The target is the tRNA threonylcarbamoyladenosine biosynthesis protein TsaE from Candidatus Uhrbacteria.

Target sequence: MISNSLEQTKQIAHEFASTLVGGDVVFLEGDLGAGKTTFVQGILEAFGYTEPVRSPTFSIMNMYAIVNHPTIERVIHLDFYRFETPEEIRSLGLEEMMEDKKNVFLIEWPEKGLEKESGIRYTKRIKFTALGDKTREIFF

Starting nanobody, numbered sequentially along its chain: EVQLVESGGGLVQAGGSLRLSCAASGSISGLLGMGWYRQAPGKQRVVVASITTSGLIAYSNSVKGRFTISRDNAKNTVYLQMNSLKPEDTAVYYCWLHKYPGIYYWGQGTQVTVSS

Every structure here is a computed model, and every binding outcome is a prediction drawn from those models.

The first mutant put S54K/Y100D on the binder, and predicted binding fell far below the starting design. In CDR2, K54 kept a backbone hydrogen bond to the target's E15, but traded serine's additional hydrogen bond for packing. In CDR3, Y100 had rested against the target's H14 and E45, whereas D100 found no steady partner. Replacing an aromatic ring with a negative charge near a glutamate looks costly, though the two mutations could not be judged separately.

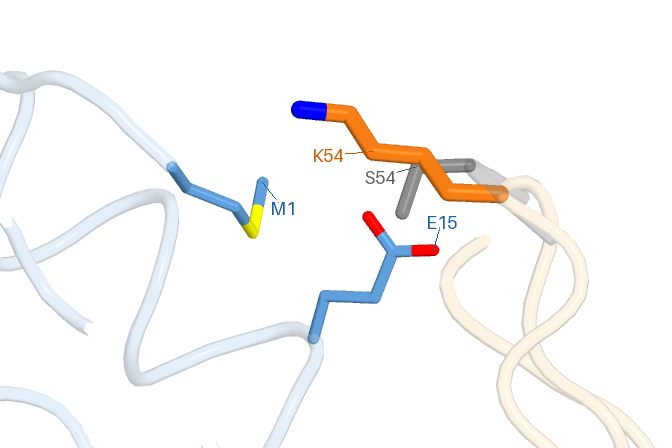
S54K beside the target's M1 and E15, with the old side chain in gray, the new one in orange and target residues in blue. Dashes in these pictures mark polar contacts in a single prediction; the text follows the consensus of the predictions, so the two can differ.

The T53P mutant was predicted to outperform the starting design, and it became the running best. This CDR2 threonine had hydrogen-bonded to the target's E15, and proline packed against that residue instead. Proline restricts the backbone, so it may have held the loop in a shape worth more than the lost bond.

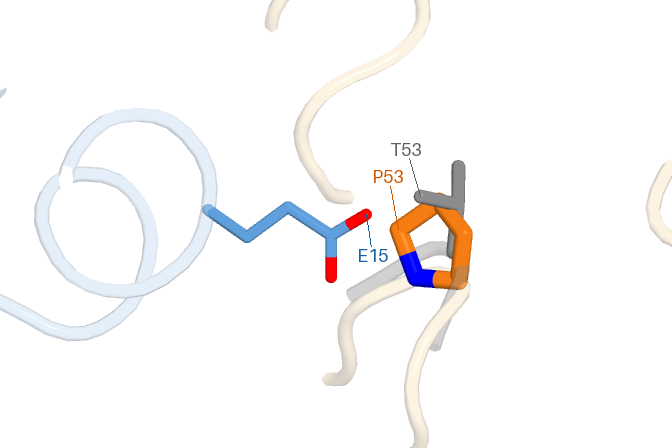
T53P next to the target's E15.

Y100G yielded a binder expected to grip the target less firmly than the running best. Tyrosine's packing against the target's H14 and E45 disappeared, and glycine only grazed A46. The binder's H98 also stopped packing against the target's S18. The ring probably supplied useful surface that a bare backbone could not replace.

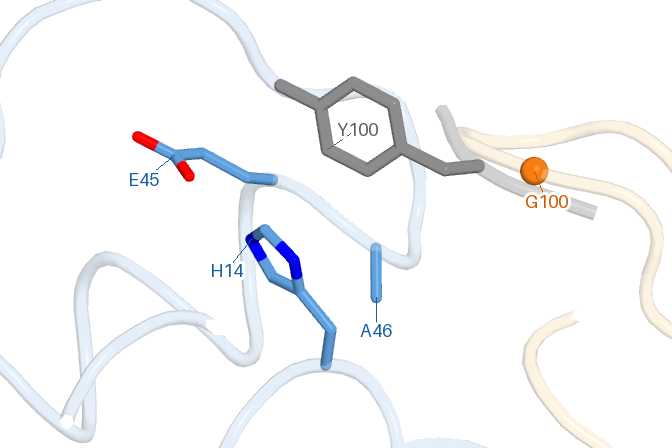
Y100G with the target's H14, E45 and A46.

G33R left the nanobody a much weaker binder in the prediction. The CDR1 glycine had made a backbone hydrogen bond to the target's S18, but with arginine the complex could not be modelled with confidence. A long, charged side chain may not fit where the backbone comes so close to the target's helix.

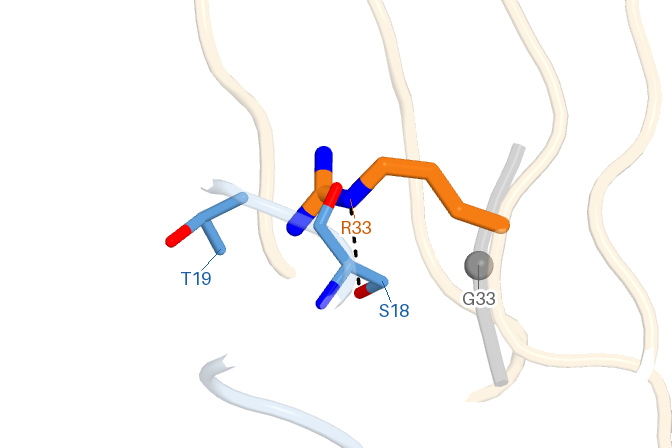
G33R near the target's S18 and T19.

Predicted binding strength for Y100F was lower than for the running best. Phenylalanine still lay against the target's H14 and E45 and even reached A46, so the contacts did not explain the drop. The missing hydroxyl may matter at this polar patch, although no hydrogen bond had been seen for it.

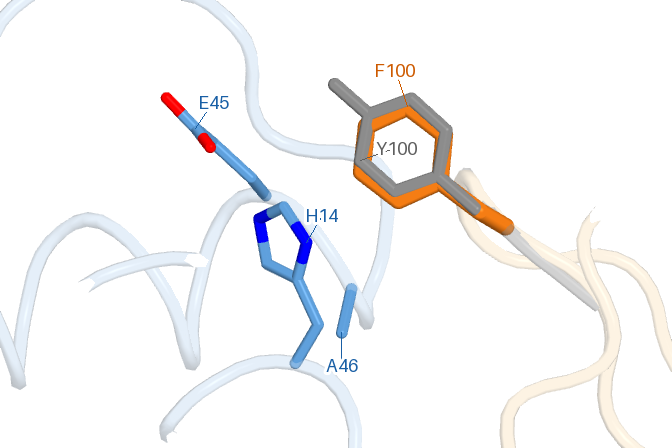
Y100F alongside the target's H14, E45 and A46.

G33A rendered the binder far less potent in the model. Glycine's backbone hydrogen bond to the target's S18 gave way to a glancing contact. The binder's P53, L56 and H98 also lost their packing against the target's E15, F16 and S18, respectively. Since a single methyl group disturbed both CDR2 and CDR3, position 33 seems to need glycine's small size or backbone freedom, which would also account for the arginine result.

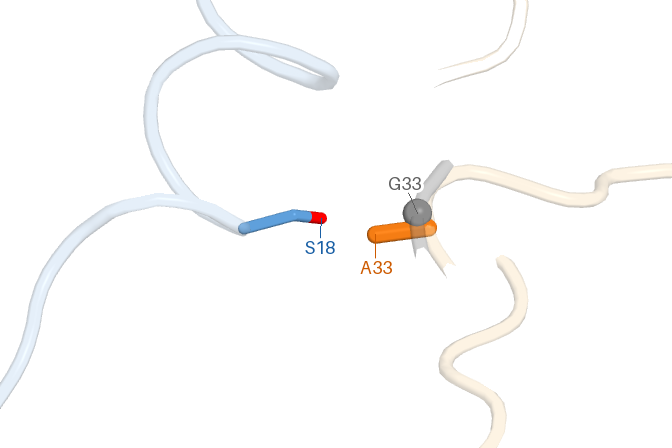
G33A facing the target's S18.

With S50Y/G102Q on the binder, predicted binding was sharply down from the running best. In CDR2, Y50 packed against the target's S18 and T19, which serine had only brushed. In CDR3, Q102 hydrogen-bonded to the backbone of the target's F47 and V67 and packed against F47 and G48, but glycine's backbone bond to A46 was gone. Elsewhere, the binder's Y37 and W96 met the target's P70 as Y104 let go of it. The added bulk may have shifted the fit, though neither mutation could be blamed alone.

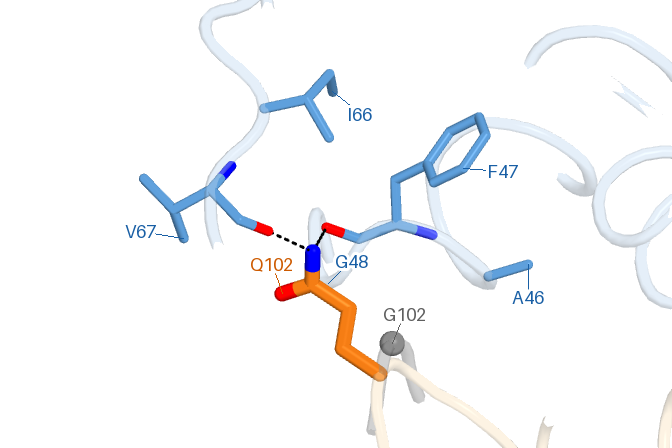
G102Q among the target's A46, F47, G48, I66 and V67.

The L56W mutant's modelled binding fell well short of the running best. This CDR2 leucine had packed against the target's F16 and F140. Tryptophan kept both and extended to M1 and E15, but the binder's H98 lost its packing against the target's S18. The large indole may have nudged the nanobody out of place while touching more of the target locally.

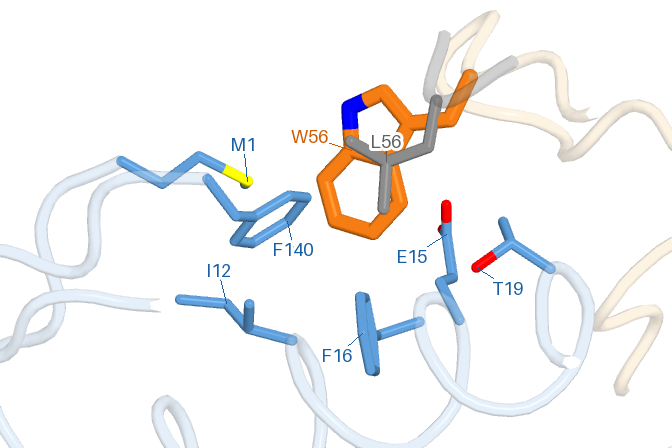
L56W with the target's M1, I12, E15, F16, T19 and F140.

S54L gave a binder predicted to hold the target more firmly, and it joined T53P in the running best. Leucine gave up serine's additional hydrogen bond to the target's E15, kept the backbone one, and packed against M1, I12 and E15. The binder's neighboring L56 also gained contact with the target's M1 and E15. Methionine, isoleucine and the carbon stem of glutamate offer a greasy surface, which leucine probably covered better than serine could.

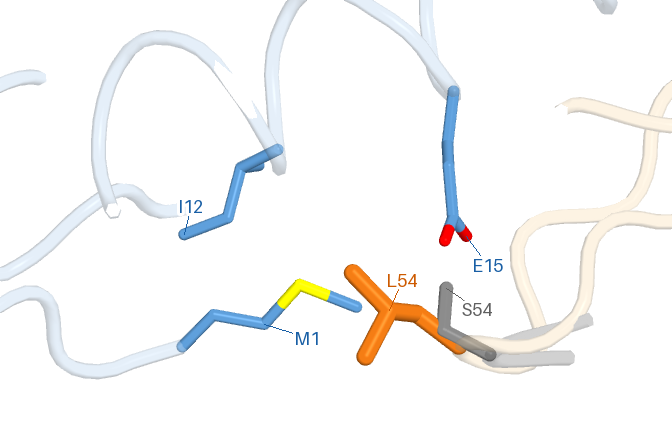
S54L beside the target's M1, I12 and E15.

T52K/H98Q left a far weaker predicted binder than the running best, and no reliable binding geometry emerged. In CDR2, T52 had both hydrogen-bonded to and packed against the target's E15. In CDR3, H98 had done the same with the target's S18 and the backbone and surface of A46, linking two helical segments. Either loss could have been responsible, and the chance of a lysine pairing with glutamate evidently did not rescue the mutant.

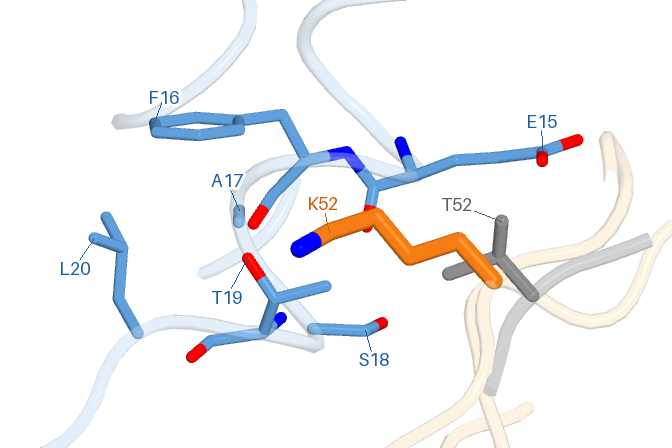
T52K laid onto the earlier design's pose, with the target's E15, F16, A17, S18, T19 and L20.

Binding for the reversion P53T was predicted to be weaker than for the running best. Threonine restored hydrogen bonding to the target's E15, but the binder's L56 stopped packing against that glutamate. In CDR1, L32 lost both a backbone hydrogen bond to the target's S18 and its contact with A46. Those wider losses supported the idea that proline helps by positioning its neighbors.

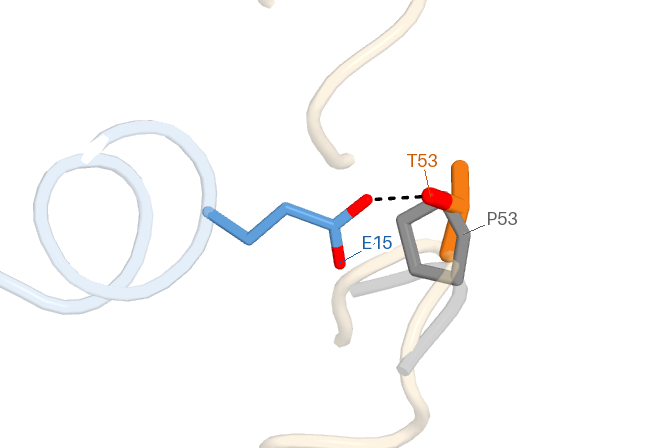
P53T next to the target's E15.

Y104F made the binder neither more nor less potent in the prediction, and the running best kept its tyrosine. Both rings at this CDR3 position packed against the target's loop residues H69 and P70. The binder's V47 and H98 picked up contacts with the target's T71 and F47, without a clear benefit. Unlike at position 100, the hydroxyl appeared dispensable.

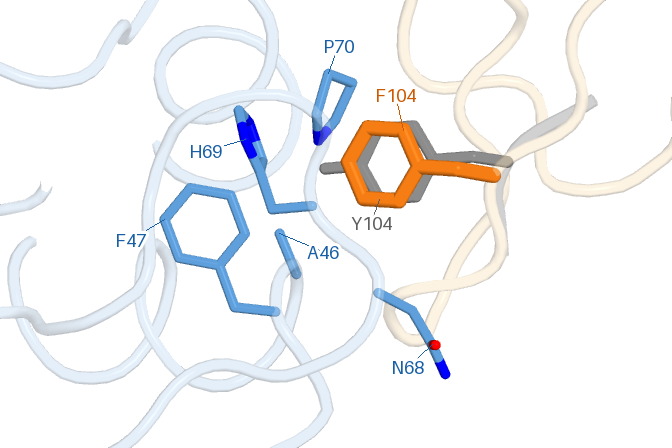
Y104F with the target's A46, F47, N68, H69 and P70.

With A58S on the binder, computed binding was essentially flat, so the mutation was not kept. Alanine and serine both packed against the target's T19, and the new hydroxyl made no hydrogen bond to the target. Either small residue seemed adequate at this CDR2 position.

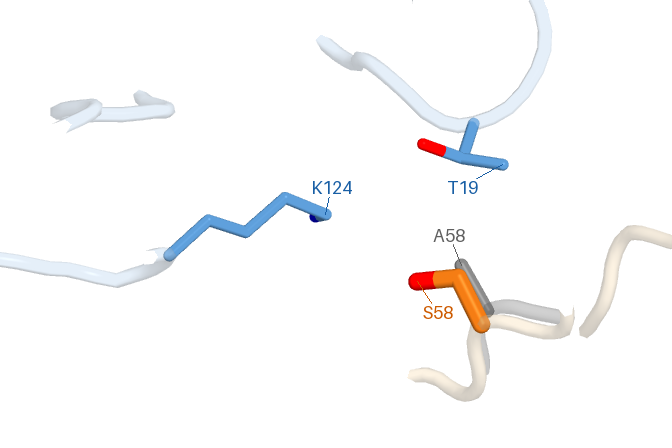
A58S near the target's T19 and K124.

The P53K mutant was predicted to underperform the running best by a wide margin. Lysine made a backbone hydrogen bond to the target's E15 in place of proline's packing, but formed no salt bridge. As with threonine, the binder's L32 lost its bond to the target's S18, and L56 lost contact with E15. A less constrained loop could explain both results, although the contacts did not show why lysine cost more.

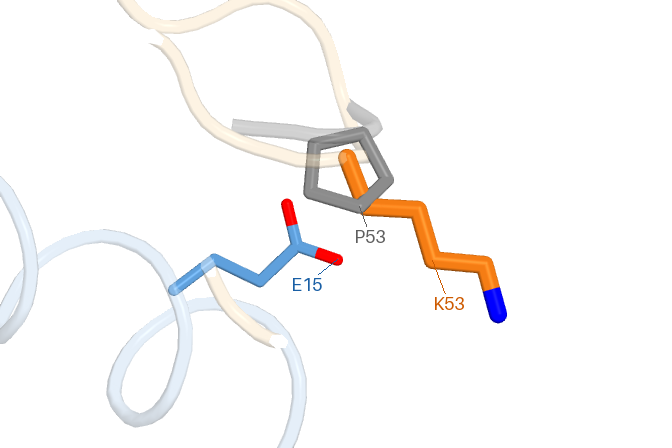
P53K beside the target's E15.

S50T/P101G produced a binder expected to grip the target more tightly, and both mutations entered the running best. T50 packed against the target's S18, where serine had made only light contact. In CDR3, P101 had made a backbone hydrogen bond with the target's G48, while G101 bonded backbone to backbone with E45 and A46. Glycine has the amide hydrogen that proline lacks, and its flexibility may have let the loop settle against that helix. The binder's Y37 and W96 gained packing against the target's P70, as did H98 against F47, although L32 lost its bond to S18. The credit could not be divided between the two mutations.

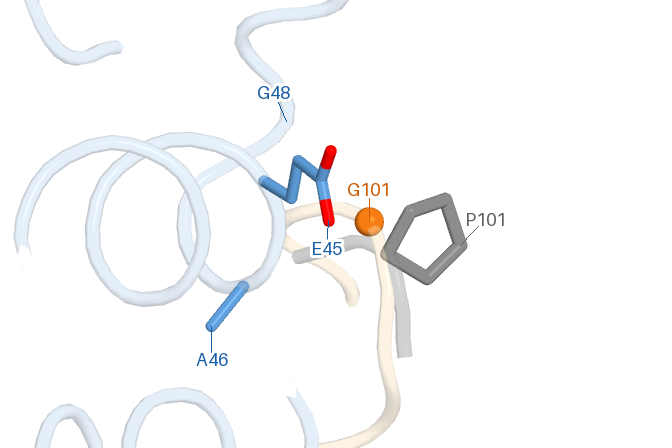
P101G with the target's E45, A46 and G48.

L56F left an equally good predicted binder, and the running best retained leucine. Phenylalanine kept leucine's contacts with the target's M1, E15, F16 and F140 and added I12. This hydrophobic patch seemed to accept a single aromatic ring without rewarding it, whereas the bulkier tryptophan had fared badly in an earlier design.

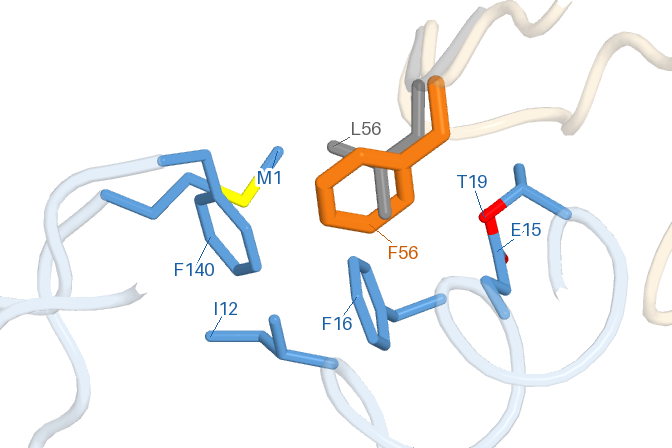
L56F among the target's M1, I12, E15, F16, T19 and F140.

The best design overall carried S50T/T53P/S54L/P101G. It was predicted to bind far better than the starting nanobody, with a confidently modelled interface.

Final sequence: EVQLVESGGGLVQAGGSLRLSCAASGSISGLLGMGWYRQAPGKQRVVVATITPLGLIAYSNSVKGRFTISRDNAKNTVYLQMNSLKPEDTAVYYCWLHKYGGIYYWGQGTQVTVSS

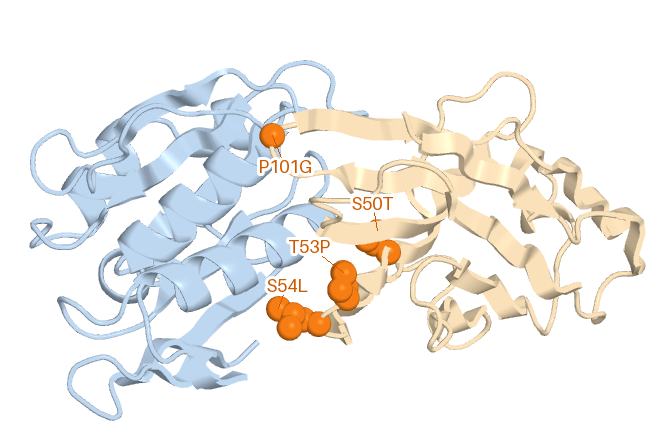
The whole final complex, with the target in pale blue, the binder in pale orange and the side chains that differ from the start as orange spheres.

The predictions favor a binder that fits closely along the target's H14 to T19 helix and reaches across to E45, A46 and F47. Around the target's E15, they favor hydrogen bonds from the binder's T52 and the backbone of position 54, supported by proline at 53. Leucines at binder positions 54 and 56 suit the hydrophobic patch formed by the target's M1, I12, F16 and F140, with phenylalanine acceptable at 56. Against the target's S18 and T19, the models favor compact binder residues: glycine at 33, threonine at 50 (tested together with G101), and alanine or serine at 58.

In the binder's CDR3, the preferred design keeps H98 between the target's S18 and A46, and tyrosine at 100 against H14 and E45. Glycines at 101 and 102 offer backbone hydrogen bonds to the target's E45 and A46 segment, while either tyrosine or phenylalanine at 104 serves the loop around H69. The predictions argue against adding a side chain at binder position 33, replacing P53, trimming Y100 or putting tryptophan at 56. They also give no support to lysines near the target's E15, and they suggest that extra contacts count for little when the surrounding fit is disturbed.